# Designing a minibinder for Sulfurihydrogenibium shikimate kinase

The target is shikimate kinase from Sulfurihydrogenibium sp.

Target sequence: MKNIYLVGFMGSGKSTVGKILAEKLNMKFVDIDKLIEEKEGMKIKDIFEQKGESYFRELERKQIEAIVNQEGLVVSTGGGLGANLNNMNLMKKNGDVVWLDVSLNTVLDRLKNDQDRPLLKQPIEKIKQLFEERKNVYRLANIRINADKKTPSQIVEEILTKIKRR

Starting binder sequence: NEEEKEEEKRELFGLVYDIANLPGEALTLKEILGFLDIQKSFGLEDKDKIFLAKEMLKKSENKEEEWKKSVEFIKQ

All structures and effects on binding described here come from calculation rather than experiment.

## The binder's helices and the loop after helix 1

What do G14K and E31Q do to the starting binder, the first template? In helix 1, the G14 backbone hydrogen-bonds to target R57, while E31 in helix 2 rests against target L119, Q122 and P123.

The design is predicted to bind better and becomes the template. Binder K14 forms a salt bridge with target D33 and touches I44, while Q31 keeps target Q122 and P123. Reaching an acidic partner that glycine cannot reach probably helps, though the two substitutions are not tested separately.

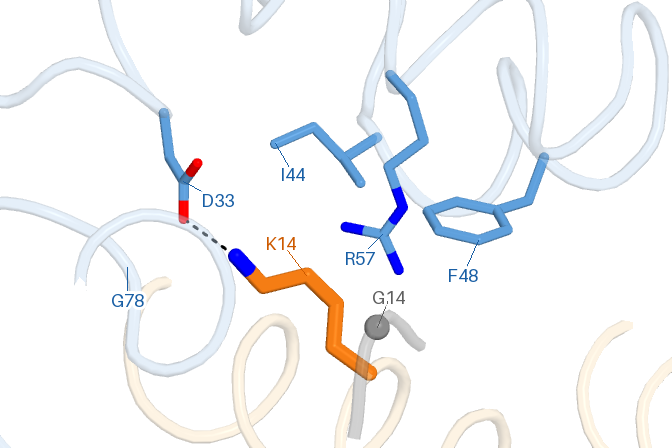
G14K near target D33, I44 and R57, with the old residue gray, the new one orange and target residues blue. Each close-up shows one of several predicted models, with close polar atoms joined by dashes; the text goes by what most predictions agree on, which may be fewer bonds.

How does K47Y fare in helix 3, where the lysine pairs with target D46 and E49 but sits near the positive K45?

It is inferior by the score. Tyrosine touches and hydrogen-bonds to target E49, which seems a poor exchange for lysine's attraction to the acidic patch.

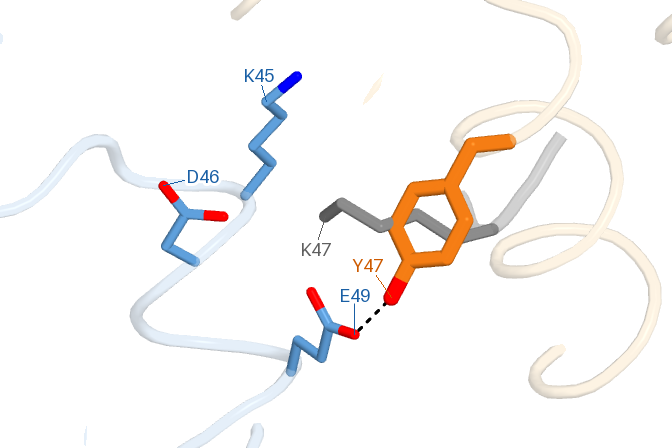
K47Y beside target K45, D46 and E49.

What happens with K30L, D48S and E66Y together? Binder K30 grazes target L119, D48 pairs with target K45 near D46 and E49, and E66 in helix 4 has no lasting target contact.

The combination is predicted to be highly damaging. The binder cannot be placed reliably on the target, so there are no contacts to show which substitution is responsible.

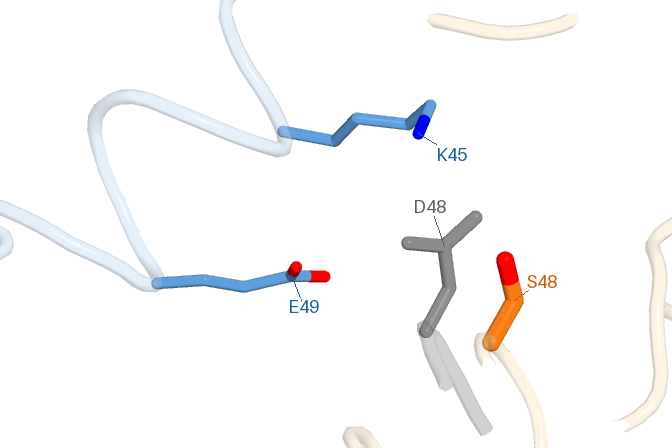
D48S near target K45 and E49, with the variant laid onto the template's pose.

What comes of L12F and L22R? Binder L12 brushes target M10 and L111, and L22, in the loop after helix 1, lies against target K126, Q129 and L130.

This design is predicted to bind worse. F12 meets target L111, while R22 keeps leucine's partners and adds a hydrogen bond to target Q129 and a salt bridge to E133. These gains leave the decline unexplained.

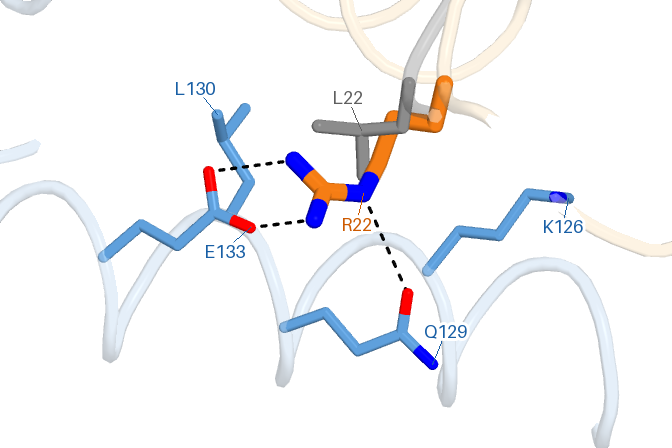
L22R among target K126, Q129, L130 and E133.

Does I50L matter, at a helix 3 position with no persistent target contact?

It is predicted to be tolerated, with little change, and the template keeps I50. Leucine also stays clear of the target and presumably fills a similar role in the fold.

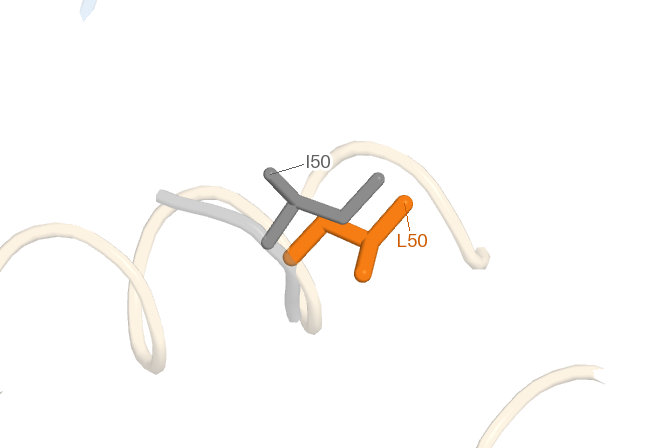
I50L, with no target residue near enough to draw.

How do E4Y, I19L and Q31F work together? Binder E4 only skims target T16, I19 nestles against target K126, I127 and L130, and Q31 touches target Q122 and P123.

The design is far inferior by the score. Y4 hydrogen-bonds to target R110, L19 keeps the same partners, and F31 adds target K126. Elsewhere, binder E6 and R10 lose salt bridges to target K43 and D33, which may contribute, but no single substitution can be blamed.

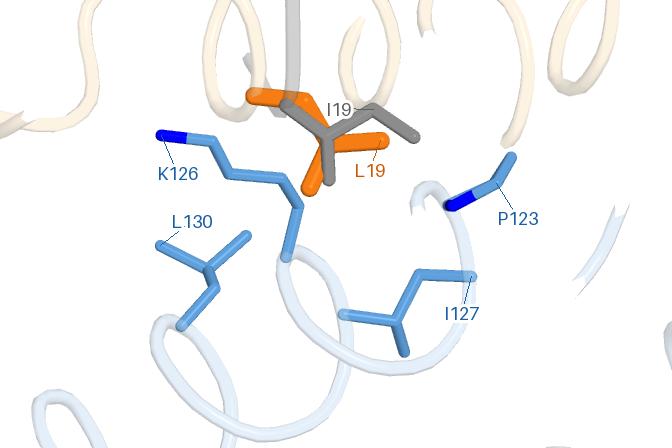
I19L against target K126, I127 and L130.

What about L22Y, Q31A and F51N? Binder L22 contacts target K126, Q129 and L130, Q31 meets target Q122 and P123, and F51 in helix 3 covers target F48 and E49.

Binding is predicted to be much worse. Y22 gains a hydrogen bond to target E133, A31 retains only target P123, and N51 hydrogen-bonds to target E49 but leaves F48. Lost aromatic packing is one plausible cost among several.

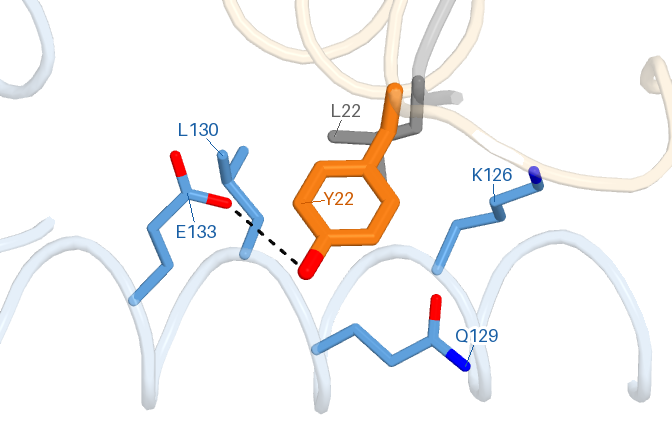
L22Y beside target K126, Q129, L130 and E133.

And what does L22F do alone, replacing the leucine that lies on target K126, Q129 and L130?

It is predicted to be damaging. The ring touches target Q129, L130 and E133 but no longer K126. Arginine, tyrosine and phenylalanine all appear here in poorer designs, suggesting that the smaller leucine fits better, although only phenylalanine is tested by itself.

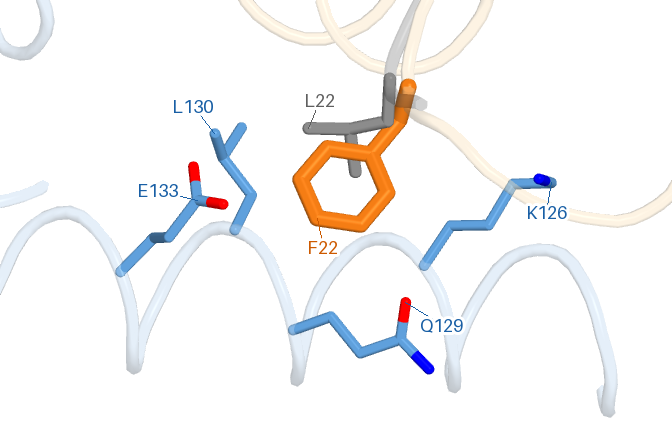
L22F beside target K126, Q129, L130 and E133.

## Helix 1 and its neighbors

What follows from E11N, given that binder E11 touches target M10 and lies near the similarly charged D33?

The design is inferior by the score. Asparagine keeps the M10 contact and removes the apparent repulsion, so the local contacts offer no clear reason. Farther away, binder I38 and Q39 lose their hold on target K112.

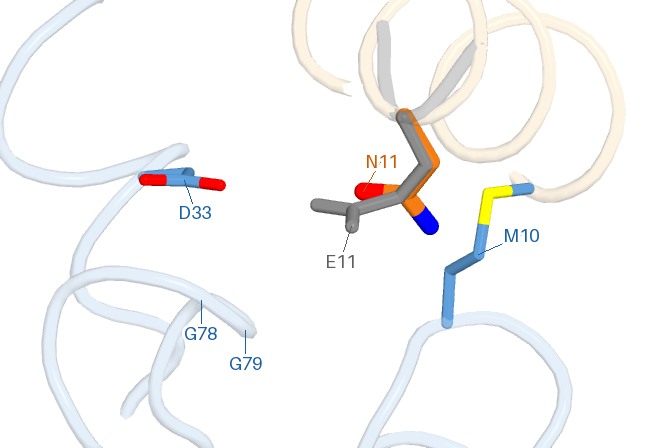
E11N near target M10, D33, G78 and G79.

How does the binder respond to L15M, K30L and Q39M? L15 sits among target F9, M10, L111 and I127. In helix 2, K30 grazes target L119, and Q39 touches target L111 and K112, hydrogen-bonding to the latter's backbone.

The set is predicted to be advantageous, and all three enter the template. M15 contacts target F9, M10 and L111, L30 leans on target Q122, and M39 has no regular partner. Binder E11 gains a salt bridge to target K14 and a hydrogen bond to the G79 backbone. Flexible methionine may let helix 1 settle better against the hydrophobic patch, but the credit belongs to the group.

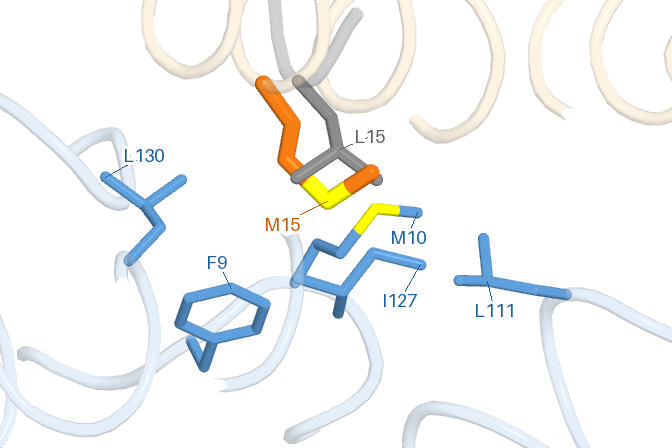
L15M among target F9, M10, L111 and I127.

What is the effect of F13D with D37N? Binder F13 lies against target K45 and F48, while D37 in helix 2 touches target L119 and holds R117 through a salt bridge and a backbone hydrogen bond.

The pair is predicted to be severely damaging. D13 keeps target K45 but loses F48, and N37 makes no lasting contact. Giving up either the aromatic packing or the charge pair could account for this.

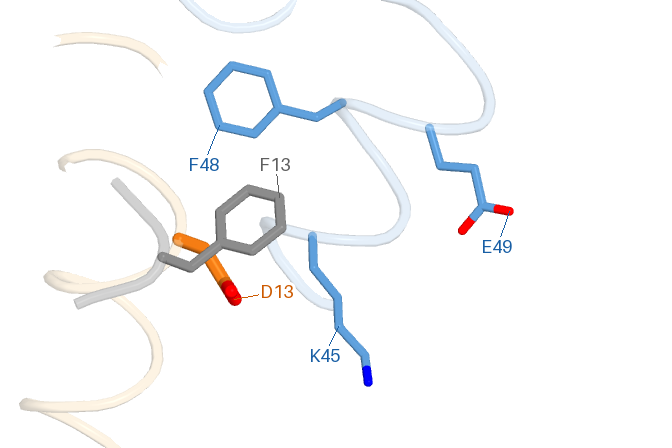
F13D near target K45, F48 and E49.

How does the loop take E25P, where binder E25 uses its backbone to hydrogen-bond to target K126?

The design is predicted to bind worse. That bond survives, but the salt bridges from binder R10 to target D33 and from binder E11 to target K14 disappear. Proline's rigidity may alter how the preceding helix sits.

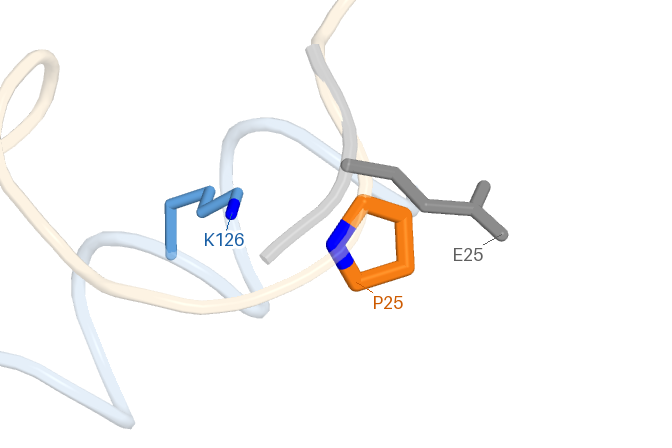
E25P beside target K126.

What do E7M and F13V bring? Binder E7 hydrogen-bonds to target S15 near the acidic D31, and F13 rests on target K45 and F48.

By the score, the result is greatly inferior. M7 touches target K14 and S15 without the hydrogen bond, V13 keeps both partners with a smaller side chain, and binder E11 loses its bridge to target K14. Lost polar bonds and thinner packing may both contribute.

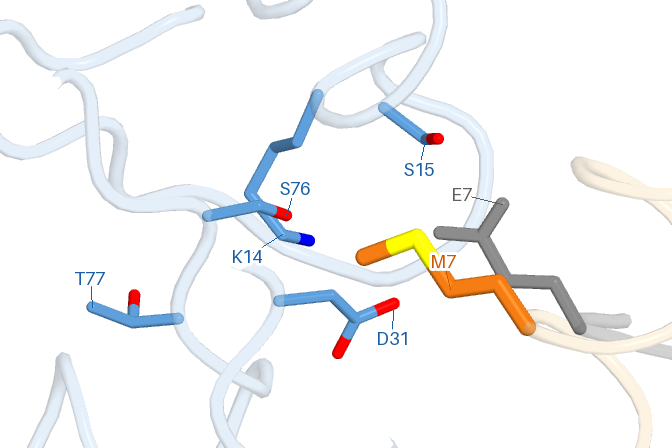
E7M near target K14, S15 and D31.

What if F13Y simply adds a hydroxyl to the ring lying on target K45 and F48?

This is predicted to be damaging. Tyrosine keeps both contacts and hydrogen-bonds to target E49, but binder Y17 loses its bond to target E53. The new bond may not repay that loss or the cost of taking the hydroxyl out of water.

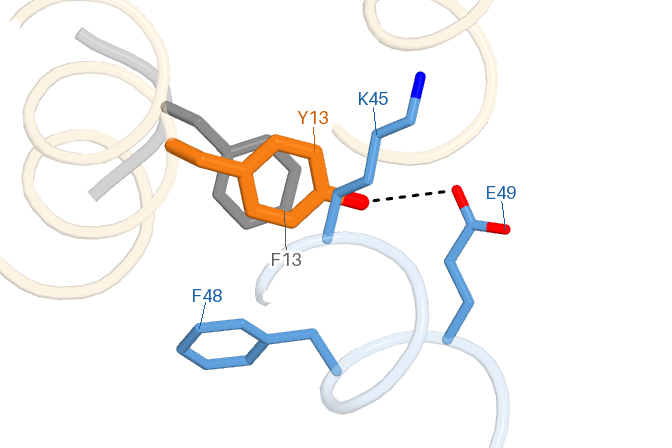
F13Y beside target K45, F48 and E49.

## Helices 3 and 4, and the contacts around target K126

What does D48S do by itself? Binder D48 forms a salt bridge with target K45 but also lies near the negative D46 and E49.

The design is superior by the score and becomes the template. S48 hydrogen-bonds to target E49, and neighboring binder K47 now also packs against E49. Relief of repulsion probably outweighs the lost salt bridge. With K30L and D48S both accepted, suspicion for their earlier poor showing falls on E66Y, though the template differed then.

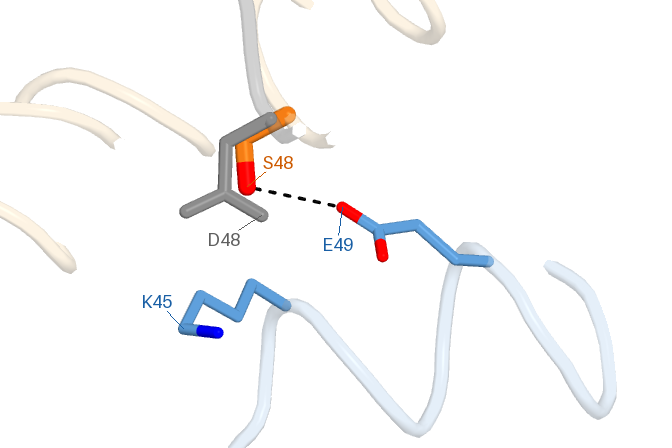
D48S beside target K45 and E49.

Does F73Y make a difference in helix 4, where the phenylalanine touches target L119?

It is predicted to be tolerated, without clear gain, so F73 stays. Tyrosine only brushes L119, while binder D37 gains a backbone hydrogen bond to target R117. Close packing at position 73 appears to matter little.

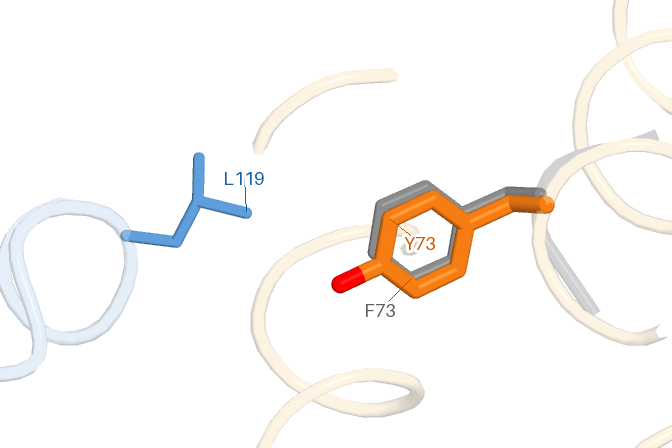
F73Y near target L119.

Where do I19G, L27I and F51R lead? Binder I19 contacts target K126, I127 and L130, loop residue L27 meets target K126, and F51 covers target F48 and E49.

The design is predicted to bind far worse. G19 hardly reaches the target, I27 loses steady contact, and R51 touches target E49 and bonds to its backbone but abandons F48. Reduced hydrophobic packing is the likely shared cost, and glycine may also loosen helix 1.

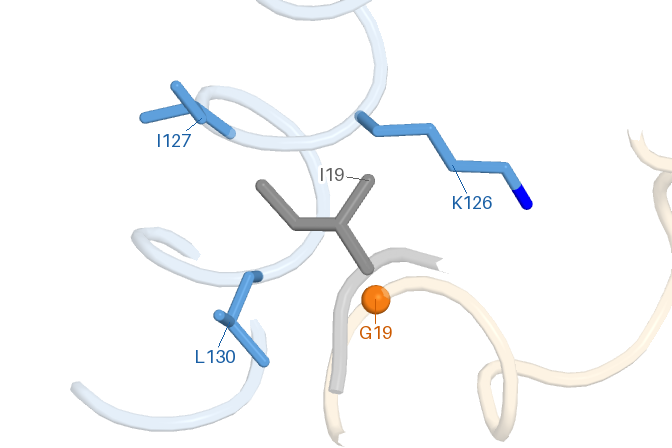
I19G facing target K126, I127 and L130.

How do L27E, K47N and F51K compare with the template? Binder L27 touches target K126, K47 pairs with target D46 and E49, and F51 lies on target F48 and E49.

Together they are predicted to be very damaging. E27 finds no stable partner, N47 scarcely reaches target E49, and K51 touches E49 alone. The lost salt bridges and nonpolar contacts probably add up, although their shares are unknown.

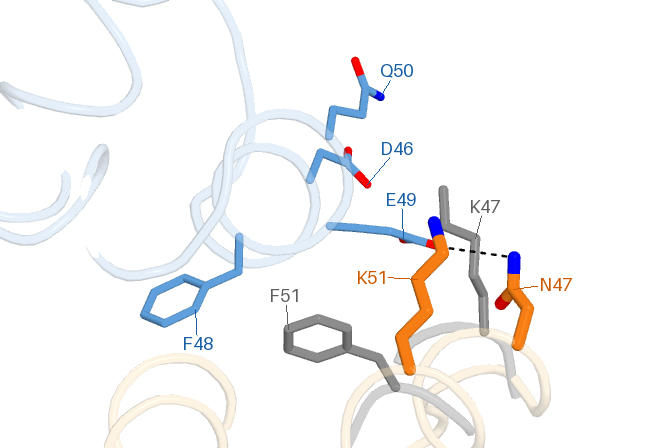
K47N and F51K near target D46, F48, E49 and Q50.

## The whole interface

The best design carries G14K, L15M, K30L, E31Q, Q39M and D48S. It is predicted to bind far better than the starting binder, and its interface is modelled with confidence.

Final binder sequence: NEEEKEEEKRELFKMVYDIANLPGEALTLLQILGFLDIMKSFGLEDKSKIFLAKEMLKKSENKEEEWKKSVEFIKQ

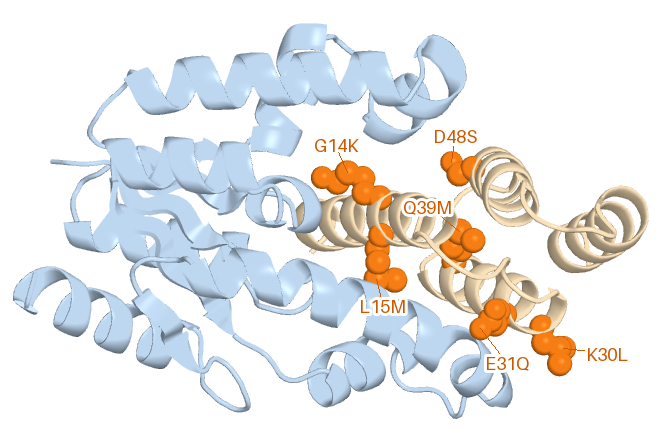
The final complex, with the target pale blue, the binder pale orange and side chains that differ from the start shown as orange spheres.

The predictions favor a first helix whose charges complement the target's. Binder R10 pairs with target D31 and E37, binder E11 with target K14, binder K14 with target D33, and binder D18 with target R57 and R134. In helix 2, the acidic D37 meets target R117. Opposite target D46 and E49, the favored arrangement is a lysine at binder position 47 and a small, neutral serine at 48.

They also favor nonpolar packing in three places: binder F13, Y17 and F51 around target F48, binder M15 against target F9 and M10, and binder I19, L22, L27 and F35 along the target surface from P123 to L130. Conservative substitutions at binder positions 50 and 73 make little predicted difference.

Single substitutions argue against a bulky ring at 22, proline at 25, a hydroxyl on F13, and removing the charge at 11 or 47. Combined substitutions warn, less directly, against shrinking 13 or 19 and making 51 polar. An extra hydrogen bond or salt bridge is not enough to recommend a design, since several gain one and are still predicted to bind worse.